Scientist: The target is an XkdX family protein from Bacillales: MESDYPVFNASQMLRFVHQDAYLKWIYADLLKKGHDSETALEVLFNGNVLEDSAMTDEYELYAKKGDKH

The starting nanobody, numbered sequentially rather than by an antibody scheme, is: QVQLQESGGGLVQAGGSLRLSCAASGSLSRSYAVGWYRQAPGKQRELVAVILNRFTPYADSVKGRFTISRDNAKNTVYLQMDSLRPEDTAVYYCNARRVFKPEEQYWGQGTQVTVSS

Co-folded model of the target and the binder:
Amino acid sequence: MESDYPVFNASQMLRFVHQDAYLKWIYADLLKKGHDSETALEVLFNGNVLEDSAMTDEYELYAKKGDKH
Amino acid sequence: QVQLQESGGGLVQAGGSLRLSCAASGSLSRSYAVGWYRQAPGKQRELVAVILNRFTPYADSVKGRFTISRDNAKNTVYLQMDSLRPEDTAVYYCNARRVFKPEEQYWGQGTQVTVSS
């Protein structure tokens, strides 16, 4: 089902981040700076997925790809 | 289609500073991340800094000495390099890539940085 507004999900965001080398590197840096995993993922979600429609589309597509046919 | 051109390299004494520029010929949308890589002779290319939106991670070897920034009005990403050391000697490359679509990435030709003792 399509959504007008993406919803943060830590497991979904973790998969999303691990599919991109630059996002993975940013995530690792946030952990190194002392953020816990969920906080780091939420920061990336708020700064990238919510504020960039192209990133929102990719986030939604990746959630569906996790359902492999 | 984006073309990238690095500039600002050169010869500098240890302890000195350089500012590298990566100018883009087309607009880089917010979904493009820009990274600076470097490659010293006989070594593998290594990522030293990335900028994506407000996030600017650095490699440990350059943290506190290098600063990446972006000027969207000029379509340019900068790498300010301070407290330079001979081991920073390398060809520096900028890379712009669309997140999740690595086939949509672009490299500059590189700019030589040489740090003498």
């Amino acid at each position: 089902m399509e959504s007008d507004y993406p919803v943060f999900n830590a497991s979904q965001m973790l998969r999303f981040v691990h599919q991109d080398a630059y996002l993975k590197w940013i995530y690792a840096d946030l952990l190194k700076k002392g953020h816990d995993s969920e906080t780091a993922l939420e920061v990336l979600f708020n700064g990238n997925v919510l504020e960039d429609s192209a990133m929102t589309d990719e986030y939604e597509l990746y959630a569906k790809k996790g359902d492999k046919h | 289609q984006v073309q990238l051109q690095e500039s600002g390299g050169g010869l500098v004494q240890a302890g000195g500073s350089l500012r590298l520029s990566c100018a883009a010929s087309g607009s880089l949308s917010r979904s493009y991340a820009v990274g600076w890589y470097r490659q010293a002779p006989g070594k593998q290319r290594e990522l030293v800094a990335v900028i994506l939106n407000r996030f600017t991670p650095y490699a440990d070897s350059v943290k506190g000495r290098f600063t990446i920034s972006r000027d969207n009005a000029k379509n340019t990403v900068y790498l300010q390099m301070d407290s330079l050391r001979p081991e920073d000697t390398a060809v520096y490359y900028c890379n712009a890539r669309r997140v999740f679509k690595p086939e949509e990435q672009y490299w500059g030709q590189g700019t030589q940085v040489t740090v003498s003792s």

Colleague: Every structure and outcome here is a computed prediction, not a laboratory measurement.

Scientist: The first round changes the binder's arginine 30 to lysine and arginine 98 to tyrosine. Arg30 salt-bridges target Glu51 and hydrogen-bonds its backbone; Arg98 grazes target Ala54. Is binding tighter or looser?

Colleague: Neither; it is predicted to bind about as well. Lys30 keeps only the backbone bond, while Tyr98 rests against Ala54 and binder Ser31 gains a hydrogen bond to target Asp52. The gains may offset the lost bridge.

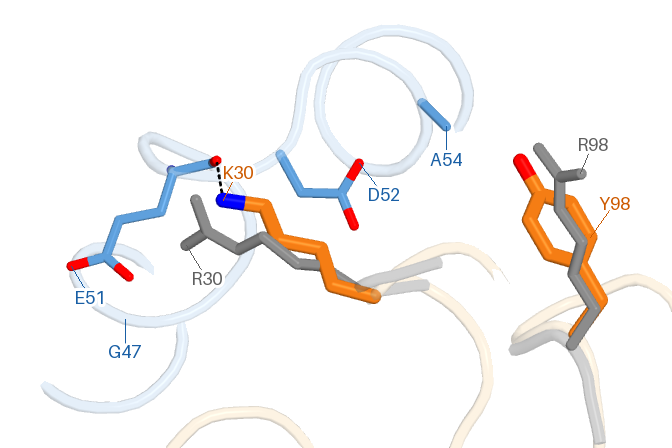
Arginine 30 to lysine and arginine 98 to tyrosine, old side chains gray and new orange, with target Glu51, Asp52 and Ala54 in blue. Throughout, dashed lines are the polar contacts of just the one model drawn; some don't hold up in repeat predictions, and the text doesn't count them.

Scientist: What happens with arginine 30 to histidine, valine 50 to tyrosine, proline 57 to lysine and asparagine 95 to aspartate? On the target, Arg30 holds Glu51, Val50 touches Tyr22 and Trp25, Pro57 touches Trp25, Ile26 and Asp29, and Asn95 hydrogen-bonds Tyr22.

Colleague: Predicted binding gets weaker. No reliable pose emerges, so the cause is unclear.

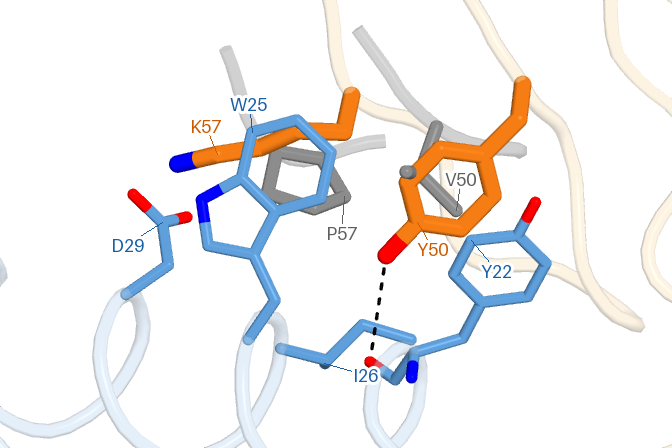
Proline 57 to lysine and valine 50 to tyrosine, with target Tyr22, Trp25, Ile26 and Asp29.

Scientist: In CDR3, take asparagine 95 to tyrosine, arginine 98 to asparagine, valine 99 to tyrosine and phenylalanine 100 to leucine. The first two meet target Tyr22 and Ala54. Val99 and Phe100 share target Asp20 and Leu23, with Val99 also reaching Met55, and Phe100 reaching Phe16, Gln19 and Glu58. How does this compare?

Colleague: Its computed affinity falls short. The placement is uncertain, and no single substitution can be blamed.

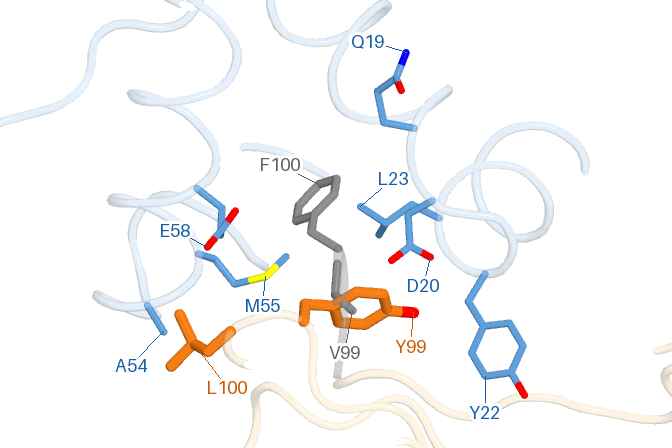
Phenylalanine 100 to leucine and valine 99 to tyrosine, overlaid on the earlier pose, with target Asp20, Leu23 and Met55.

Scientist: Do alanine 33 to leucine and valine 50 to isoleucine improve, impair or maintain binding? Both original residues touch target Tyr22, and Val50 also Trp25.

Colleague: They are expected to maintain it. Those contacts persist and Ile50 reaches target Ile26, but binder Asn95 loses its bond to Tyr22, perhaps an even trade.

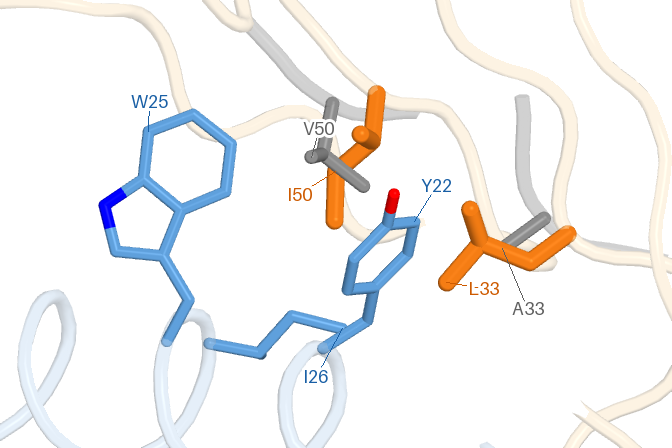
Valine 50 to isoleucine and alanine 33 to leucine, with target Tyr22, Trp25 and Ile26.

Scientist: Is binding tighter or looser with alanine 33 to valine, beside target Tyr22, and asparagine 53 to serine, where Asn53 hydrogen-bonds target Asn48?

Colleague: About the same in the prediction, though the pose is too uncertain to interpret.

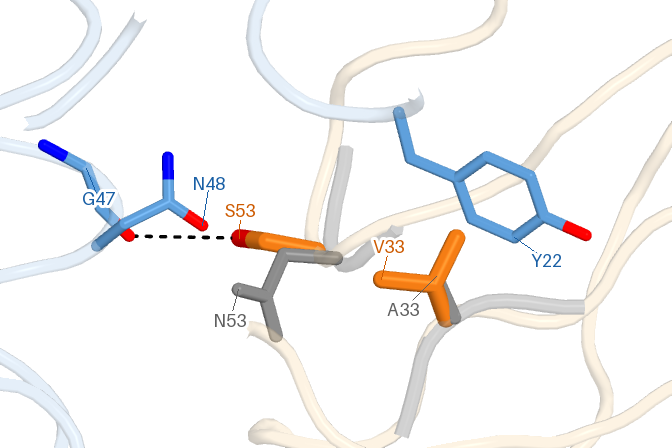
Asparagine 53 to serine and alanine 33 to valine, with target Tyr22 and Asn48.

Scientist: What if alanine 33 to valine comes instead with tyrosine 58 to glycine? Tyr58 only brushes target Trp25.

Colleague: Predicted binding is roughly unchanged, again without a dependable pose. The starting design remains the current lead.

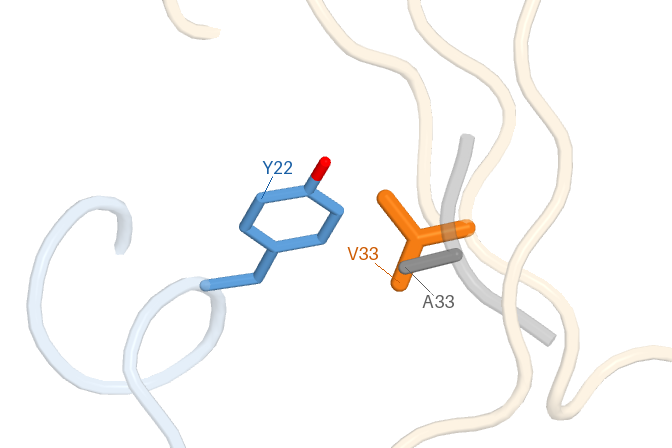
Alanine 33 to valine, with target Tyr22.

Scientist: How does phenylalanine 100 to leucine with proline 102 to glutamate compare? Phe100 lies against target Phe16, Gln19, Asp20, Leu23 and Glu58; Pro102 has no stable contact.

Colleague: It is predicted to outperform the start by far, and becomes the current lead. Leu100 keeps the backbone hydrogen bond to Asp20 and all those neighbors except Leu23. Glu102 puts negative charge near Asp20, and binder Tyr37 stops packing against target Tyr22, so the contacts don't explain the gain.

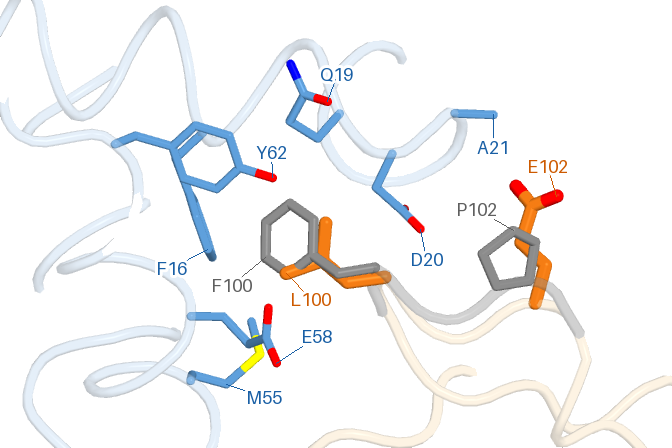
Phenylalanine 100 to leucine and proline 102 to glutamate, with target Phe16, Gln19, Asp20 and Glu58.

Scientist: What is your estimate for serine 29 to glycine, arginine 30 to asparagine, asparagine 53 to glycine and lysine 101 to arginine? Ser29 has no steady partner, Arg30 pairs with target Glu51, Asn53 with target Asn48, and Lys101 with target Glu58.

Colleague: Predicted binding improves, and all four join the current lead. Asn30 settles against target Asp52, Arg101 keeps the salt bridge, and neither glycine makes lasting contact. The glycines may let their loops adjust, but no substitution is isolated.

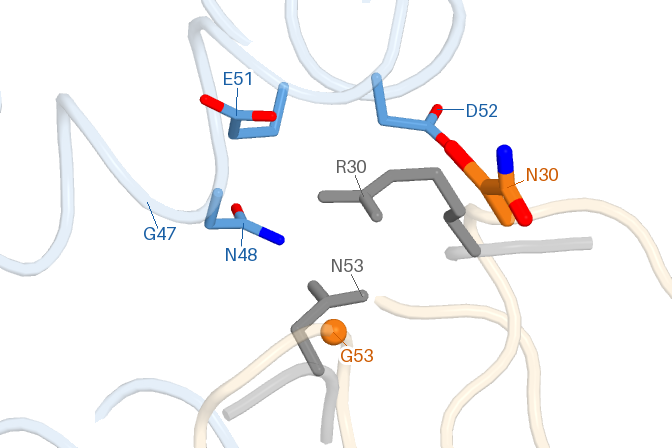
Arginine 30 to asparagine and asparagine 53 to glycine, with target Asn48, Glu51 and Asp52.

Scientist: Do valine 50 to leucine and valine 99 to tyrosine tighten or loosen binding? Val50 touches target Tyr22 and Trp25; Val99 touches target Asp20, Leu23 and Met55.

Colleague: Modelled binding is far looser. Leu50 adds target Ile26, and Tyr99 trades Asp20 for a hydrogen bond to target Asp52. Binder Asn30 loses its Asp52 packing, and binder Arg98 a salt bridge to target Glu58. The bulky tyrosine may displace its neighbors.

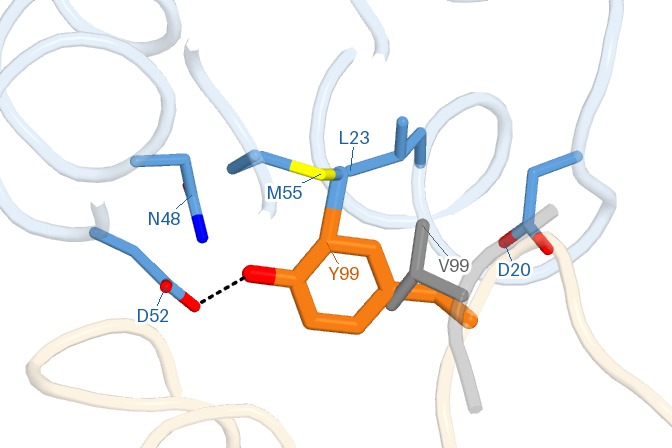
Valine 99 to tyrosine, with target Asp20, Leu23, Asp52 and Met55.

Scientist: What happens with tyrosine 58 to phenylalanine and arginine 98 to tyrosine? Tyr58 skims target Trp25, and Arg98 has that bridge to Glu58.

Colleague: Computed binding weakens. Both new rings make only glancing contacts. Losing the bridge probably matters: Tyr98 is tolerated in the first round, where there is no such bridge to lose.

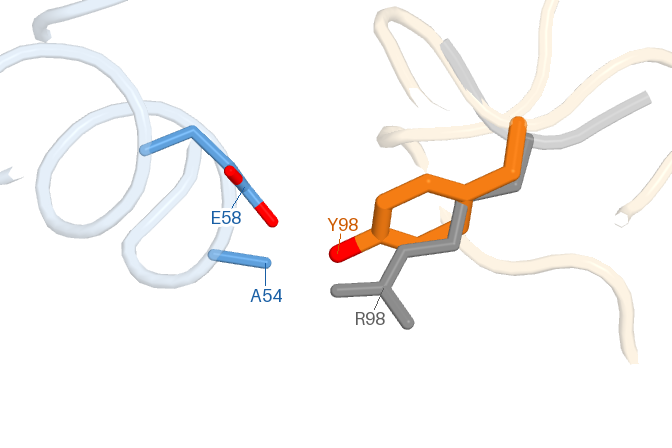
Arginine 98 to tyrosine, with target Ala54 and Glu58.

Scientist: How does asparagine 30 to arginine with arginine 97 to glycine compare? Asn30 touches target Asp52; Arg97 salt-bridges target Asp20 and lies against Tyr22.

Colleague: It falls far short of the current lead in predicted affinity. Arg30 shifts to target Glu51, and Gly97 hardly reaches Tyr22. The Asp20 bridge disappears, as do those from binder Arg54 to Glu51 and binder Lys63 to target Asp29, plausibly outweighing some new packing elsewhere.

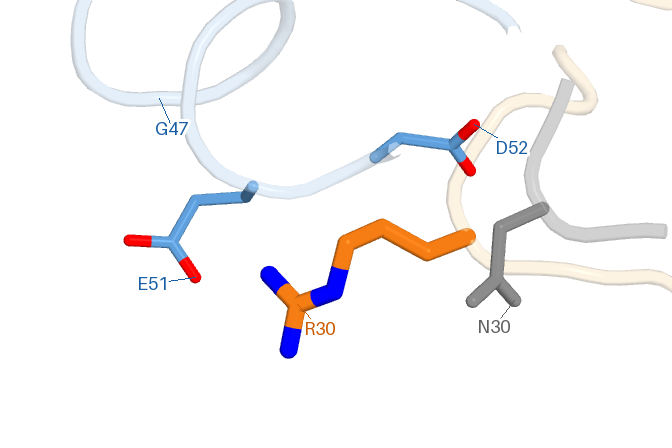
Asparagine 30 to arginine, with target Gly47, Glu51 and Asp52.

Scientist: Do tyrosine 58 to methionine and leucine 100 to glutamate help, hurt or neither? Tyr58 grazes target Trp25; Leu100 sits among target Phe16, Gln19, Asp20 and Glu58.

Colleague: They are expected to impair binding greatly. Met58 stays peripheral, while Glu100 loses Glu58 and sits near Asp20, suggesting repulsion between acids. Binder Arg54 also loses its salt bridge.

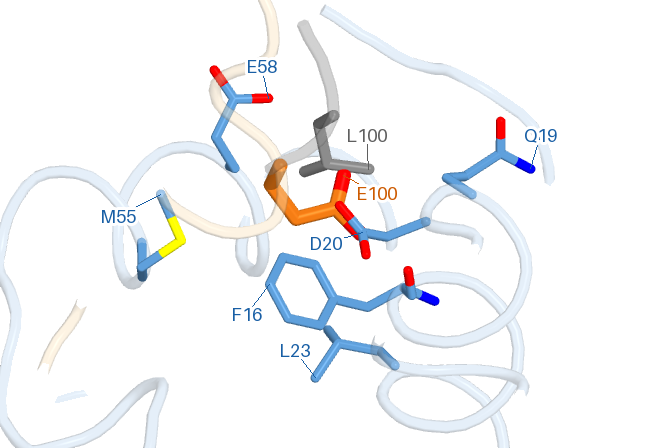
Leucine 100 to glutamate, with target Phe16, Gln19, Asp20 and Glu58.

Scientist: Is binding tighter or looser with valine 34 to threonine in CDR1 and glutamate 104 to leucine in CDR3? Neither original residue consistently touches the target.

Colleague: Tighter, by prediction, so both enter the current lead. Neither new residue makes steady contact, and binder Pro57 loses target Asp29, so the contacts offer no explanation. Shedding negative charge might suit this acidic target.

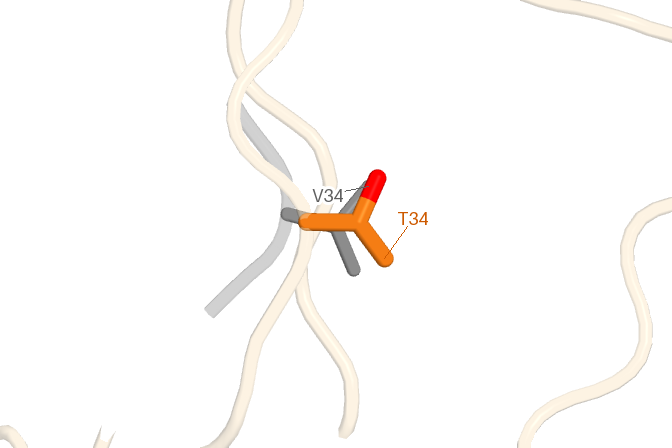
Valine 34 to threonine, with no target residue close enough to draw.

Scientist: What happens with serine 31 to lysine and leucine 100 to tyrosine? Ser31 touches target Met55, and its backbone hydrogen-bonds target Asp52; Leu100 occupies the patch around target Phe16 and Asp20.

Colleague: Predicted binding gets much weaker. Tyr100 adds Met55, while Lys31 bonds to the backbone of target Glu51 and leans on Asp52. Binder positions 30 and 31 both lose their backbone bonds to Asp52, which may unseat CDR1.

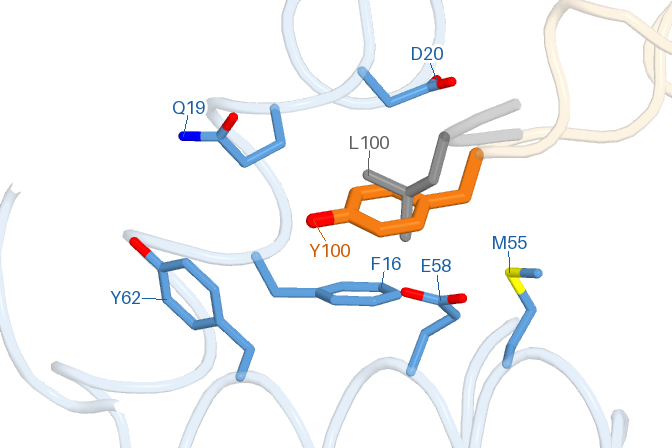
Leucine 100 to tyrosine, with target Phe16, Asp20, Met55 and Glu58.

Scientist: Consider asparagine 30 to histidine, proline 57 to leucine, arginine 97 to tyrosine and arginine 101 to tyrosine. On the target, Asn30 holds Asp52, Pro57 touches Trp25 and Ile26, and the arginines bridge Asp20 and Glu58 respectively. How does this round compare?

Colleague: Its modelled affinity falls far short. His30 and Leu57 retain the old contacts, but the tyrosines replace salt bridges with hydrogen bonds, and binder Asp60 loses its bridge to target Lys32. Neutral rings are probably poorer partners for those acids.

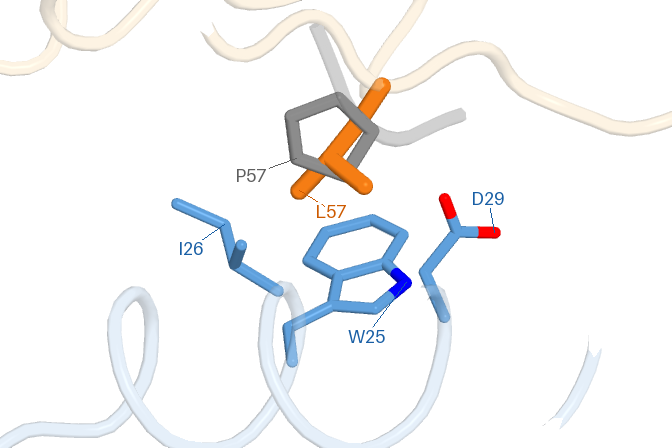
Proline 57 to leucine, with target Trp25, Ile26 and Asp29.

Scientist: What is your estimate for arginine 54 to glutamine and phenylalanine 55 to tyrosine, in CDR2? Arg54 bridges target Glu51; Phe55 nestles against target Ile26, Val43, Leu44 and Gly47.

Colleague: They are predicted to impair binding severely. Gln54 merely brushes Gly47. Tyr55 hydrogen-bonds the Val43 backbone but packs against only Ile26 and Leu44. Both the lost charge and a hydroxyl in a greasy patch could contribute.

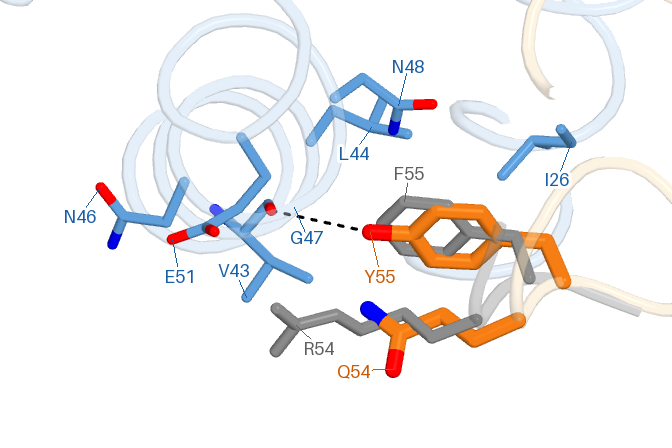
Phenylalanine 55 to tyrosine and arginine 54 to glutamine, with target Ile26, Val43, Leu44 and Glu51.

Scientist: Is binding tighter or looser with phenylalanine 55 to asparagine and proline 57 to tyrosine? Phe55 fills that same patch; Pro57 meets target Trp25 and Ile26.

Colleague: Far looser, as computed. Without a trustworthy pose, lost hydrophobic packing is only a guess.

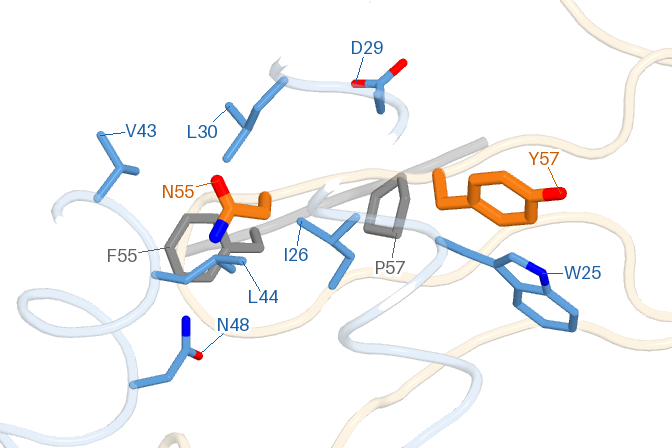
Phenylalanine 55 to asparagine and proline 57 to tyrosine, with target Trp25, Ile26, Val43 and Leu44.

Scientist: What happens with asparagine 30 to serine and serine 31 to leucine? Both original residues bond to target Asp52 through their backbones, and Ser31 touches target Met55.

Colleague: Predicted binding weakens. Ser30 hydrogen-bonds Asp52 and Leu31 reaches target Ala54, Met55 and Glu58, but both backbone bonds go, along with binder Arg101's bridge to Glu58. The larger residue at 31 may disturb both loops.

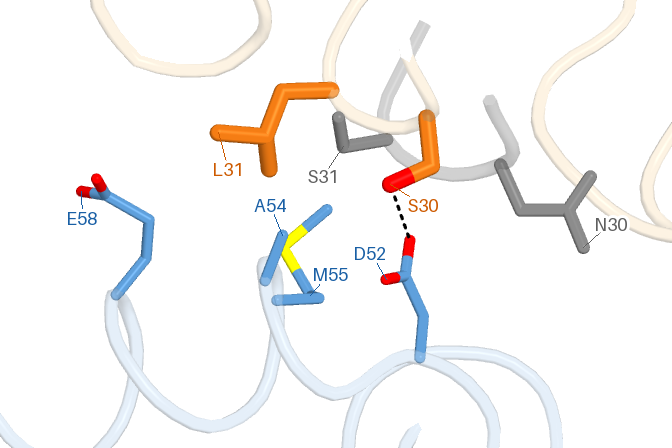
Serine 31 to leucine and asparagine 30 to serine, with target Asp52, Ala54, Met55 and Glu58.

Scientist: Which design is best overall?

Colleague: The one carrying Gly29, Asn30, Thr34, Gly53, Leu100, Arg101, Glu102 and Leu104. It has a confidently modelled interface and is predicted to bind far better than the start: QVQLQESGGGLVQAGGSLRLSCAASGSLGNSYATGWYRQAPGKQRELVAVILGRFTPYADSVKGRFTISRDNAKNTVYLQMDSLRPEDTAVYYCNARRVLREELQYWGQGTQVTVSS

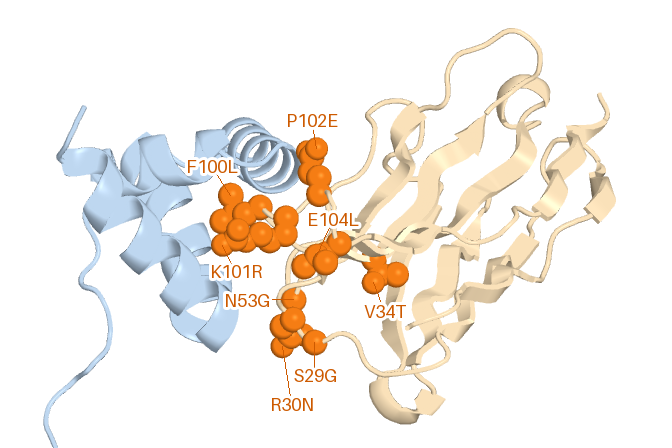
The whole final complex, target pale blue and binder pale orange, with side chains that differ from the start as orange spheres.

Scientist: What does this target want from a binder?

Colleague: The predictions favor hydrophobic packing bordered by complementary charges. Binder Ala33, Leu47, Val50, Leu52 and Pro57 cover target Tyr22, Trp25 and Ile26, with binder Tyr37 hydrogen-bonding Tyr22. Binder Phe55 supplies a nonpolar ring for target Val43 and Leu44, while aliphatic Val99 and Leu100 cover target Leu23, Met55 and Phe16.

Around these, binder Arg54 pairs with target Glu51, Arg97 with Asp20, Arg98 and Arg101 with Glu58, Asp60 with Lys32, and Lys63 with Asp29. The binder's small, polar Asn30 and Ser31 offer their backbones to target Asp52.

The predictions disfavor neutralizing those arginines, adding bulk at binder positions 31, 57 or 99, making 55 more polar, or placing an acid at 100. Because the substitutions come in groups, each preference remains an inference.